Side-chain preferences of a nanobody directed at a bAvd-like domain

A tryptophan, set in a helix one turn from a tyrosine, is the most distinctive residue of the site examined here. The target is a bAvd-like domain-containing protein from Bacteroidota, and its largely helical site also presents a proline and several acidic side chains. Everything said here about binding, structures and outcomes alike, comes from computational prediction rather than measurement.

Target sequence: MAIYDNLPVFKETYDLLLQFIRLSNGLQRDFRYTIGERLRSVMMDLCIDIYRANADREKLTFIATAREKVVAIKIQIRVLHDTRQISTKQYAQLIDHIESISKQLASWNKYVKKQRTENELK

Starting nanobody: QVQLVESGGGMVQPGGSLRLSCAASGFTFYYYAMAWVRRAPGKGPEWVSTITTLSGSTYYADSVKGRFTISRDNAKNTLYLQMNSLKPEDTALYYCARVAGFGPGESLEGLDYWGQGTQVTVSS

The two are predicted to dock like this:
Amino acid sequence: MAIYDNLPVFKETYDLLLQFIRLSNGLQRDFRYTIGERLRSVMMDLCIDIYRANADREKLTFIATAREKVVAIKIQIRVLHDTRQISTKQYAQLIDHIESISKQLASWNKYVKKQRTENELK
Amino acid sequence: QVQLVESGGGMVQPGGSLRLSCAASGFTFYYYAMAWVRRAPGKGPEWVSTITTLSGSTYYADSVKGRFTISRDNAKNTLYLQMNSLKPEDTALYYCARVAGFGPGESLEGLDYWGQGTQVTVSS
Repeated sequence: MAIYDNLPVFKETYDLLLQFIRLSNGLQRDFRYTIGERLRSVMMDLCIDIYRANADREKLTFIATAREKVVAIKIQIRVLHDTRQISTKQYAQLIDHIESISKQLASWNKYVKKQRTENELK
Repeated sequence: QVQLVESGGGMVQPGGSLRLSCAASGFTFYYYAMAWVRRAPGKGPEWVSTITTLSGSTYYADSVKGRFTISRDNAKNTLYLQMNSLKPEDTALYYCARVAGFGPGESLEGLDYWGQGTQVTVSS
């Protein structure tokens, strides 16, 4: 069953979620049960938006929502680093993931807009 | 500007091996999943393999599983395809392509930039 085989940005987002879940066990209690829980929830919702963008004809709506969540994730990861809850190495790894996801979503958005314009000119 | 340049094609006998390379420039290579697609004479394009960005997960068409290995060297901005146990059916023009977050599947959707291709010919 290949739902995930042809959706690289979903795979990268899912891997980010798993990496954060593992990392979150090391957060101090106050952070774990506040920003940590929120961040896990946003990452899960990002996975769902990406899945829906692939499955739905109204792709641009779900891609736009996903890109907003990317921004929210970047901010919250930065907060964890600025509060010394994650190391600079951990921060760099998470940021590499989310920047890759961000670029792929931007490319997906551009691709879909290009396809939509070509179909409308028929 | 995005550029993808394939190399390493050639003529080989059945059972032989070839290694294809794709040099990437004009974008942050390691941020994107990359794919190989081939076009055999008289046929439409066929997805061959995909490699993801940071996780490095690999996916293969059933026709090449166990014989082909996709890999990448992010420091050199290069995508590779190691092709072993080549068959006459593998004869095709092989393209390197960048994945726009989704695809490719059987429809080859989601490939936003393509190279010019490198010819692989497998014959006695």

Each chain is numbered sequentially, without an antibody numbering scheme. In the starting model, the nanobody's CDR1 loop lies along the target helix bearing Asp96 and Lys103, CDR2 meets target Glu12, and CDR3 reaches target Trp108 and Tyr111. Each round makes its edits on the best nanobody so far, called the incumbent.

Round 1. Y31I with G105Y ranks far lower than the starting design. Binder Tyr31 lies against target Glu99, Ser100 and Lys103, while binder Gly105 grazes target Asn6. The variant has no reliable placement, which could reflect lost aromatic surface, crowding in CDR3, or both.

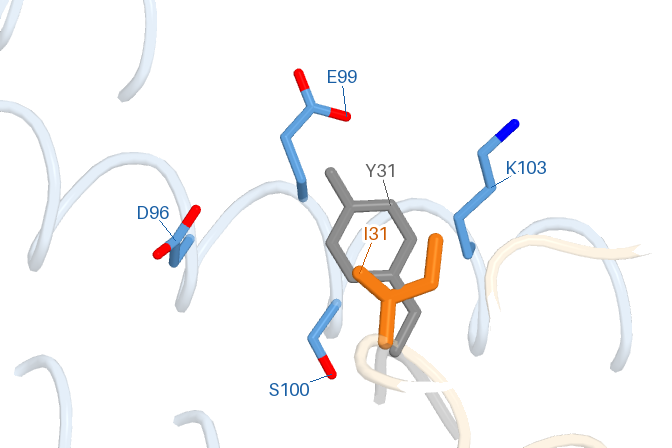
Y31I beside target Asp96, Glu99, Ser100 and Lys103, with the old side chain gray, the new one orange and target residues blue. Each close-up shows one of several predicted models, with close polar atoms joined by dashes; the description keeps to bonds found in a majority of the models.

Round 2. Y30K with T52S ranks about level, so the incumbent stays. Binder Lys30 replaces a hydrogen bond to target Asp96 with a salt bridge, while binder Ser52 loses threonine's faint contact with target Lys11 and Glu12. CDR3 contacts with target Pro8 and Val9 also lapse, perhaps offsetting the charge pairing.

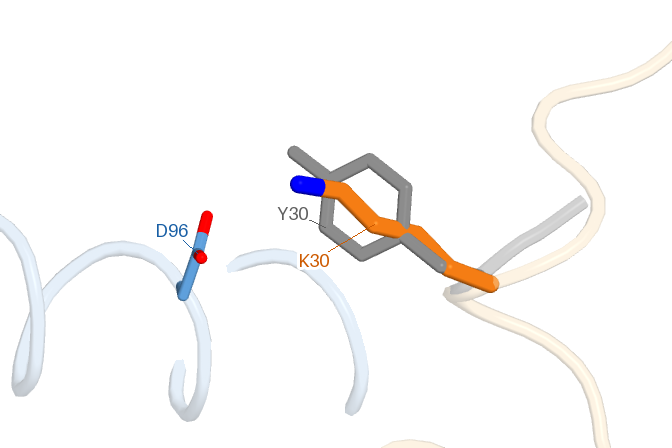
Y30K beside target Asp96.

Round 3. Combining Y32S and P104S gives a much lower rank. Binder Tyr32 rests on target Lys103 and hydrogen-bonds to Ser107, whereas binder Pro104 only brushes target Asn6. No dependable complex is predicted. Serine may be too short at the first position or too flexible at the second.

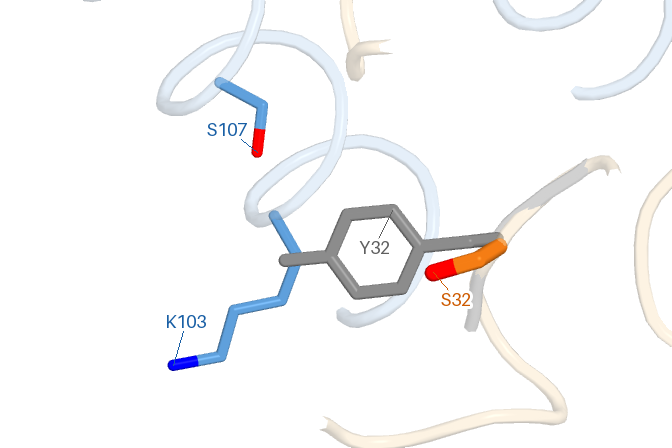
Y32S, overlaid on the earlier design's pose, with target Lys103 and Ser107.

Round 4. The pair D112R and Y113L ranks far below the incumbent. Binder Asp112 makes only glancing contact with target Ser107 and Tyr111, as does binder Tyr113 with target Lys110. These marginal contacts do not explain why the variant cannot be placed with confidence.

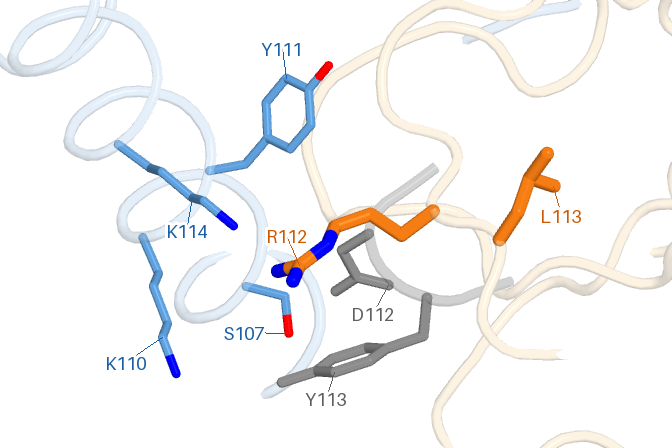
D112R and Y113L, overlaid on the earlier design's pose, with target Ser107, Lys110, Tyr111 and Lys114.

Round 5. F102Y alone ranks far lower. Binder Phe102 sits against target Trp108 and Tyr111, and adding a hydroxyl leaves the pose uncertain. With the loop as it stands, the longer, more polar ring seems hard to accommodate.

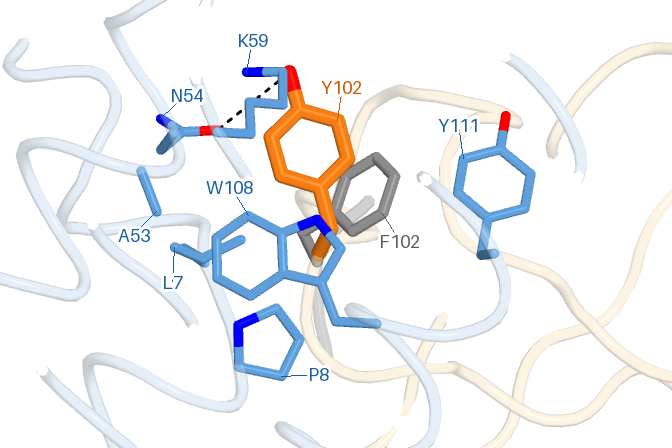
F102Y among target residues including Leu7, Asn54, Trp108 and Tyr111.

Round 6. With S55H and Y59N, the design ranks lower. Binder Ser55 hydrogen-bonds to target Glu12 and Asp15, and binder Tyr59 leans on target Asp5. The variant lacks a well-defined pose. Histidine may fit the acidic pair less well than a small hydroxyl, or asparagine may offer too little surface.

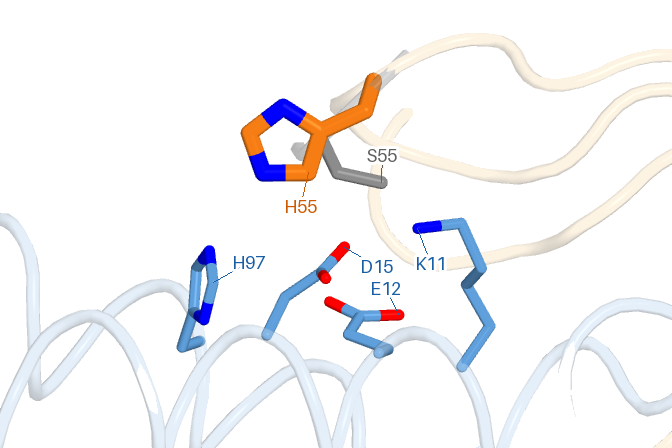
S55H with target Lys11, Glu12, Asp15 and His97.

Round 7. The single edit Y32A ranks much lower. Alanine has neither the ring that meets target Lys103 nor the hydroxyl that reaches target Ser107, and no trustworthy pose emerges. Unlike round 3, this isolates binder Tyr32, which probably contributes through those contacts or by supporting its loop.

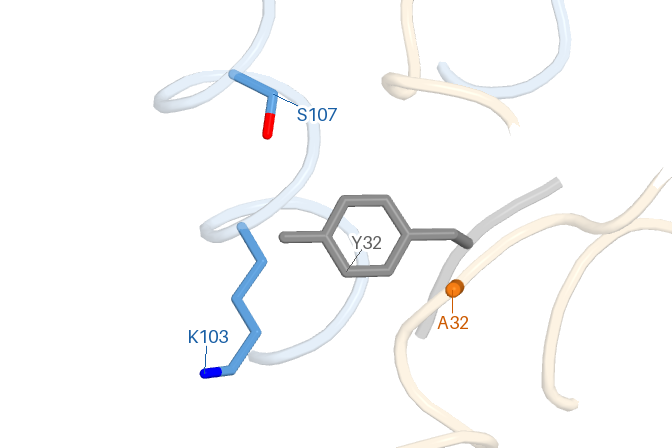
Y32A with target Lys103 and Ser107.

Round 8. Y30K with F102M ranks higher and becomes the incumbent. Binder Lys30 again pairs with target Asp96. Binder Met102 keeps target Trp108 and exchanges Tyr111 for Leu7, Val9, Ile50 and Asn54, suggesting that a flexible, nonpolar chain reaches between the helices. Round 2 hints that methionine matters more than lysine, although neither edit is tested alone.

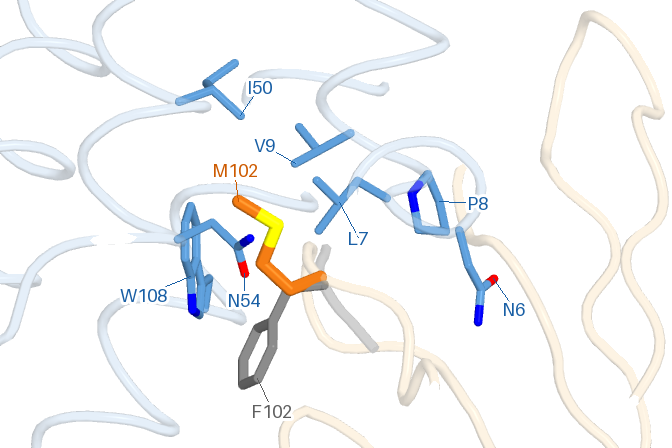
F102M among target residues including Leu7, Val9, Ile50, Asn54 and Trp108.

Round 9. S55G and M102Y together rank far lower than the new incumbent. Binder Ser55 now only skims target Lys11 and Asp15, whereas binder Met102 is extensively packed. The variant's placement is unresolved. Round 5 casts suspicion on the tyrosine, but glycine could also loosen CDR2.

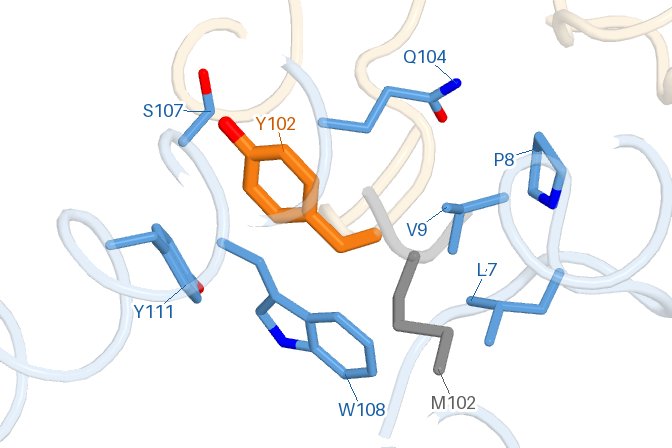
M102Y among target residues including Leu7, Val9, Trp108 and Tyr111.

Round 10. Introducing Y59F and G110Y lowers the rank sharply. Binder Tyr59 contacts target Asp5 and Asn6 and hydrogen-bonds to the Asp5 backbone, which phenylalanine cannot do. The backbone of binder Gly110 bonds to target Tyr111, an approach that a large ring might obstruct. Without a credible pose, either explanation remains possible.

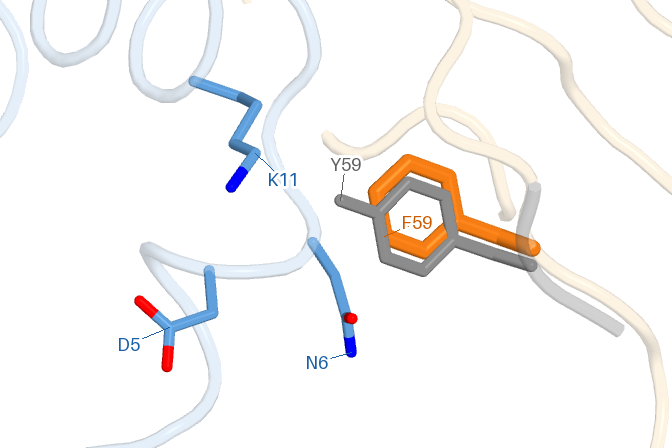
Y59F with target Asp5, Asn6 and Lys11.

Round 11. L54F ranks higher and is carried forward. Binder Leu54 touches target Glu12, Asp96 and His97. The phenylalanine covers target Asp96, His97 and Ser100, while its backbone hydrogen-bonds to target Glu12, as do the backbones of binder Thr53 and Ser55. The broader ring plausibly seats CDR2 better around that carboxylate.

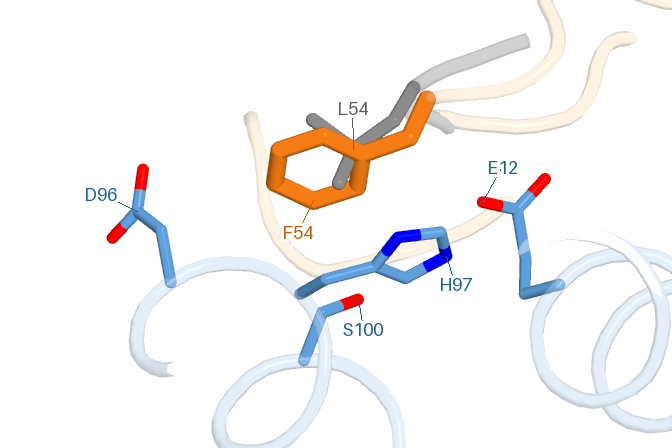
L54F with target Glu12, Asp96, His97 and Ser100.

Round 12. L108M and L111I leave the rank essentially unchanged and are not kept. Both binder leucines lie at the fringe of target Tyr111. Isoleucine keeps that faint contact, methionine has no steady partner, and binder Ala100 loses its backbone bond to target Trp108. This periphery appears to tolerate conservative exchanges.

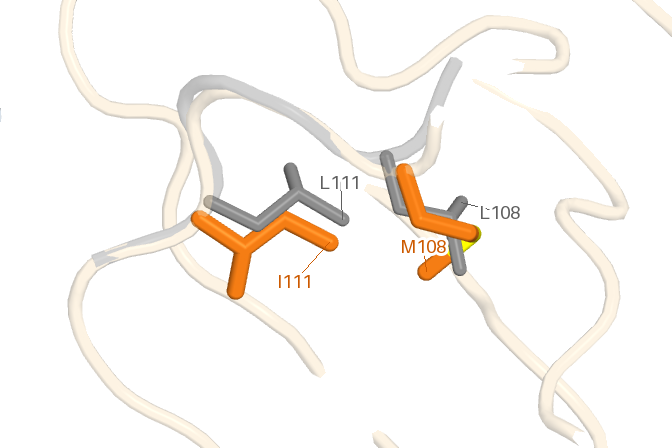
L111I and L108M, with no target residue near enough to be drawn.

Round 13. On its own, M102Y ranks far lower. In this incumbent, binder Met102 packs only against target Trp108, and tyrosine adds packing and a hydrogen bond with target Tyr111. However, binder Ala100 and Gly110 lose their contacts with that residue, and binder Arg98 loses its bond to target Ser107. The local gain seems to come at the expense of the surrounding loop.

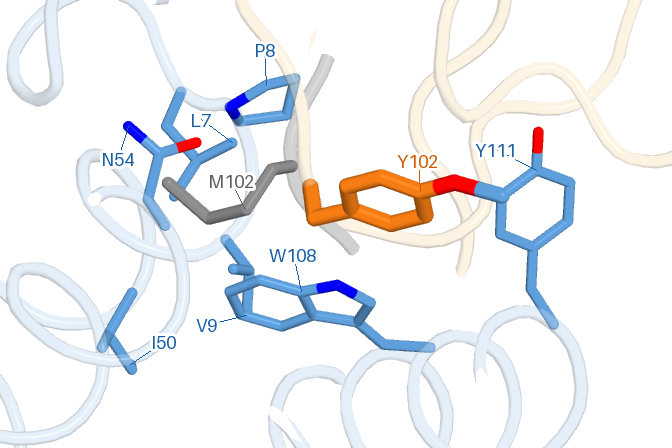
M102Y among target residues including Ile50, Asn54, Trp108 and Tyr111.

Round 14. A much lower rank follows from Y32V with G101F. Binder Tyr32 rests against target Lys103, and binder Gly101 lightly touches target Val9, Gln104 and Trp108. The variant cannot be positioned reliably. Removing the tyrosine echoes round 7, and phenylalanine may also lack room where glycine fits.

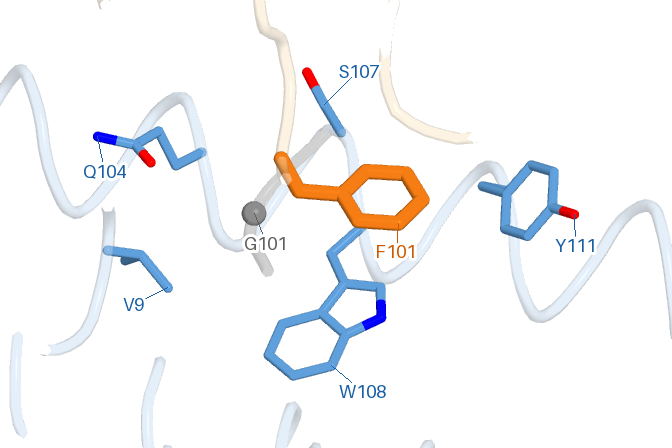
G101F with target Val9, Gln104, Ser107, Trp108 and Tyr111.

Round 15. A33Q with T53H ranks far lower. Binder Ala33 sits against target Pro8, while binder Thr53 hydrogen-bonds to target Glu12 through backbone and side chain. No convincing complex results, possibly because larger residues crowd these close approaches.

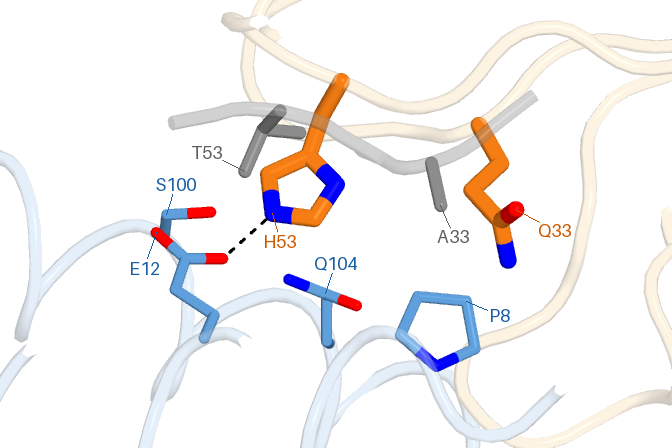
T53H and A33Q with target Pro8, Glu12, Ser100 and Gln104.

Round 16. V99N with M102Y ranks higher, and both edits enter the incumbent. Binder Asn99 packs against target Pro8, which valine scarcely reaches, and binder Tyr102 extends methionine's contact with target Trp108 to Ser107 and Tyr111. Binder Pro104 now meets target Leu7, and binder Gly105 forms a backbone bond with target Asn6, although some contacts lapse, including that of binder Tyr32 with target Lys103. Only V99N separates this variant from round 13, so asparagine presumably lets CDR3 settle in a way that accommodates the tyrosine.

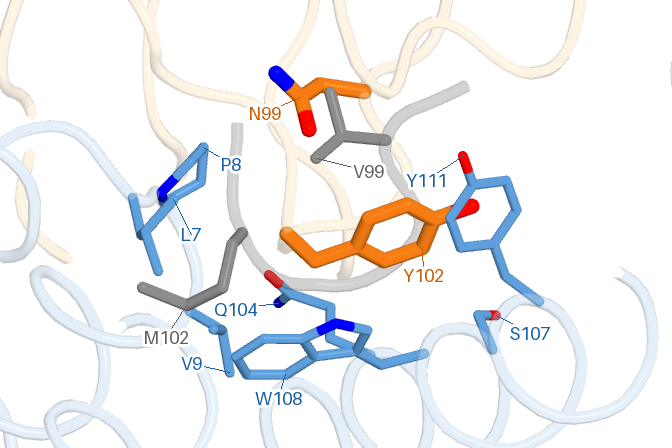
M102Y and V99N among target residues including Leu7, Pro8, Ser107, Trp108 and Tyr111.

Round 17. S55Q with G101D ranks far below the incumbent. Binder Ser55 nestles among target Lys11, Glu12 and Asp15, hydrogen-bonding to Glu12, and binder Gly101 bonds backbone to backbone with target Val9. The variant's pose is uncertain. Glutamine may be too long, or aspartate may force a charge into a tight, nonpolar space.

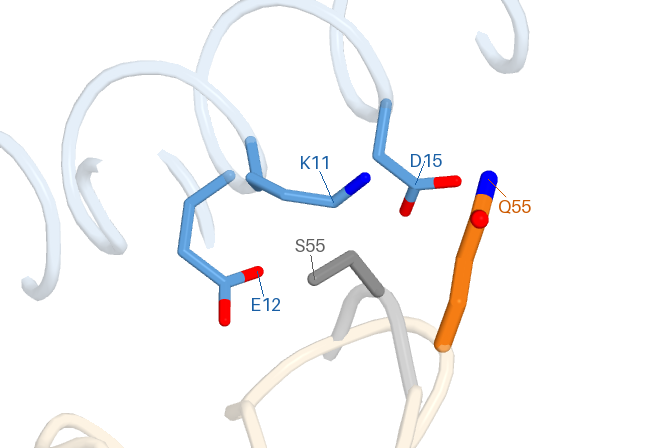
S55Q, overlaid on the earlier design's pose, with target Lys11, Glu12 and Asp15.

The best design overall is that of round 16, which differs from the start by Y30K, L54F, V99N and F102Y. It ranks far higher than the start, and its interface is predicted with confidence.

Final nanobody: QVQLVESGGGMVQPGGSLRLSCAASGFTFKYYAMAWVRRAPGKGPEWVSTITTFSGSTYYADSVKGRFTISRDNAKNTLYLQMNSLKPEDTALYYCARNAGYGPGESLEGLDYWGQGTQVTVSS

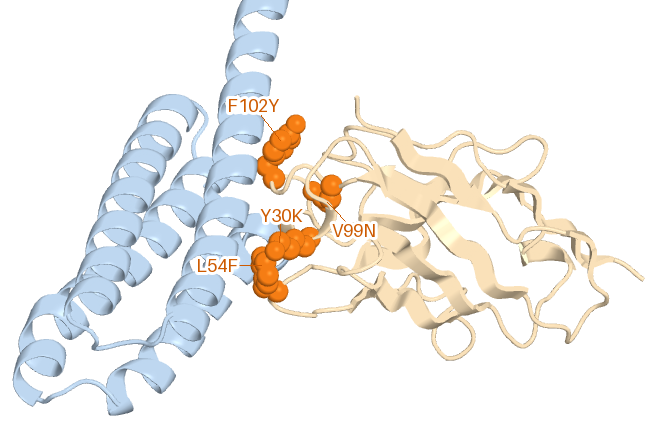
The final complex, with the target pale blue, the binder pale orange and side chains that differ from the start as orange spheres.

The predictions favor a binder that combines aromatic surface with small residues at the points of closest approach. Along the target helix from Asp96 to Lys103, they favor rings at binder positions 31, 32 and 54. Binder Lys30 complements target Asp96, though its separate benefit is unproven. Target Glu12 is served by the CDR2 backbone and the compact binder residues Thr53 and Ser55, and target Pro8 by binder Ala33, Thr52 and Asn99. Against target Trp108, the preference at binder position 102 depends on context: methionine is favored over tyrosine when position 99 is valine, but tyrosine paired with Asn99 ranks highest.

The predictions argue against shrinking binder Tyr32 or combining Tyr102 with Val99. Less certainly, because the evidence comes from paired edits, they also discourage enlarging binder positions 33, 53, 55, 101, 105 and 110, or replacing binder Tyr59, Asp112 and Tyr113.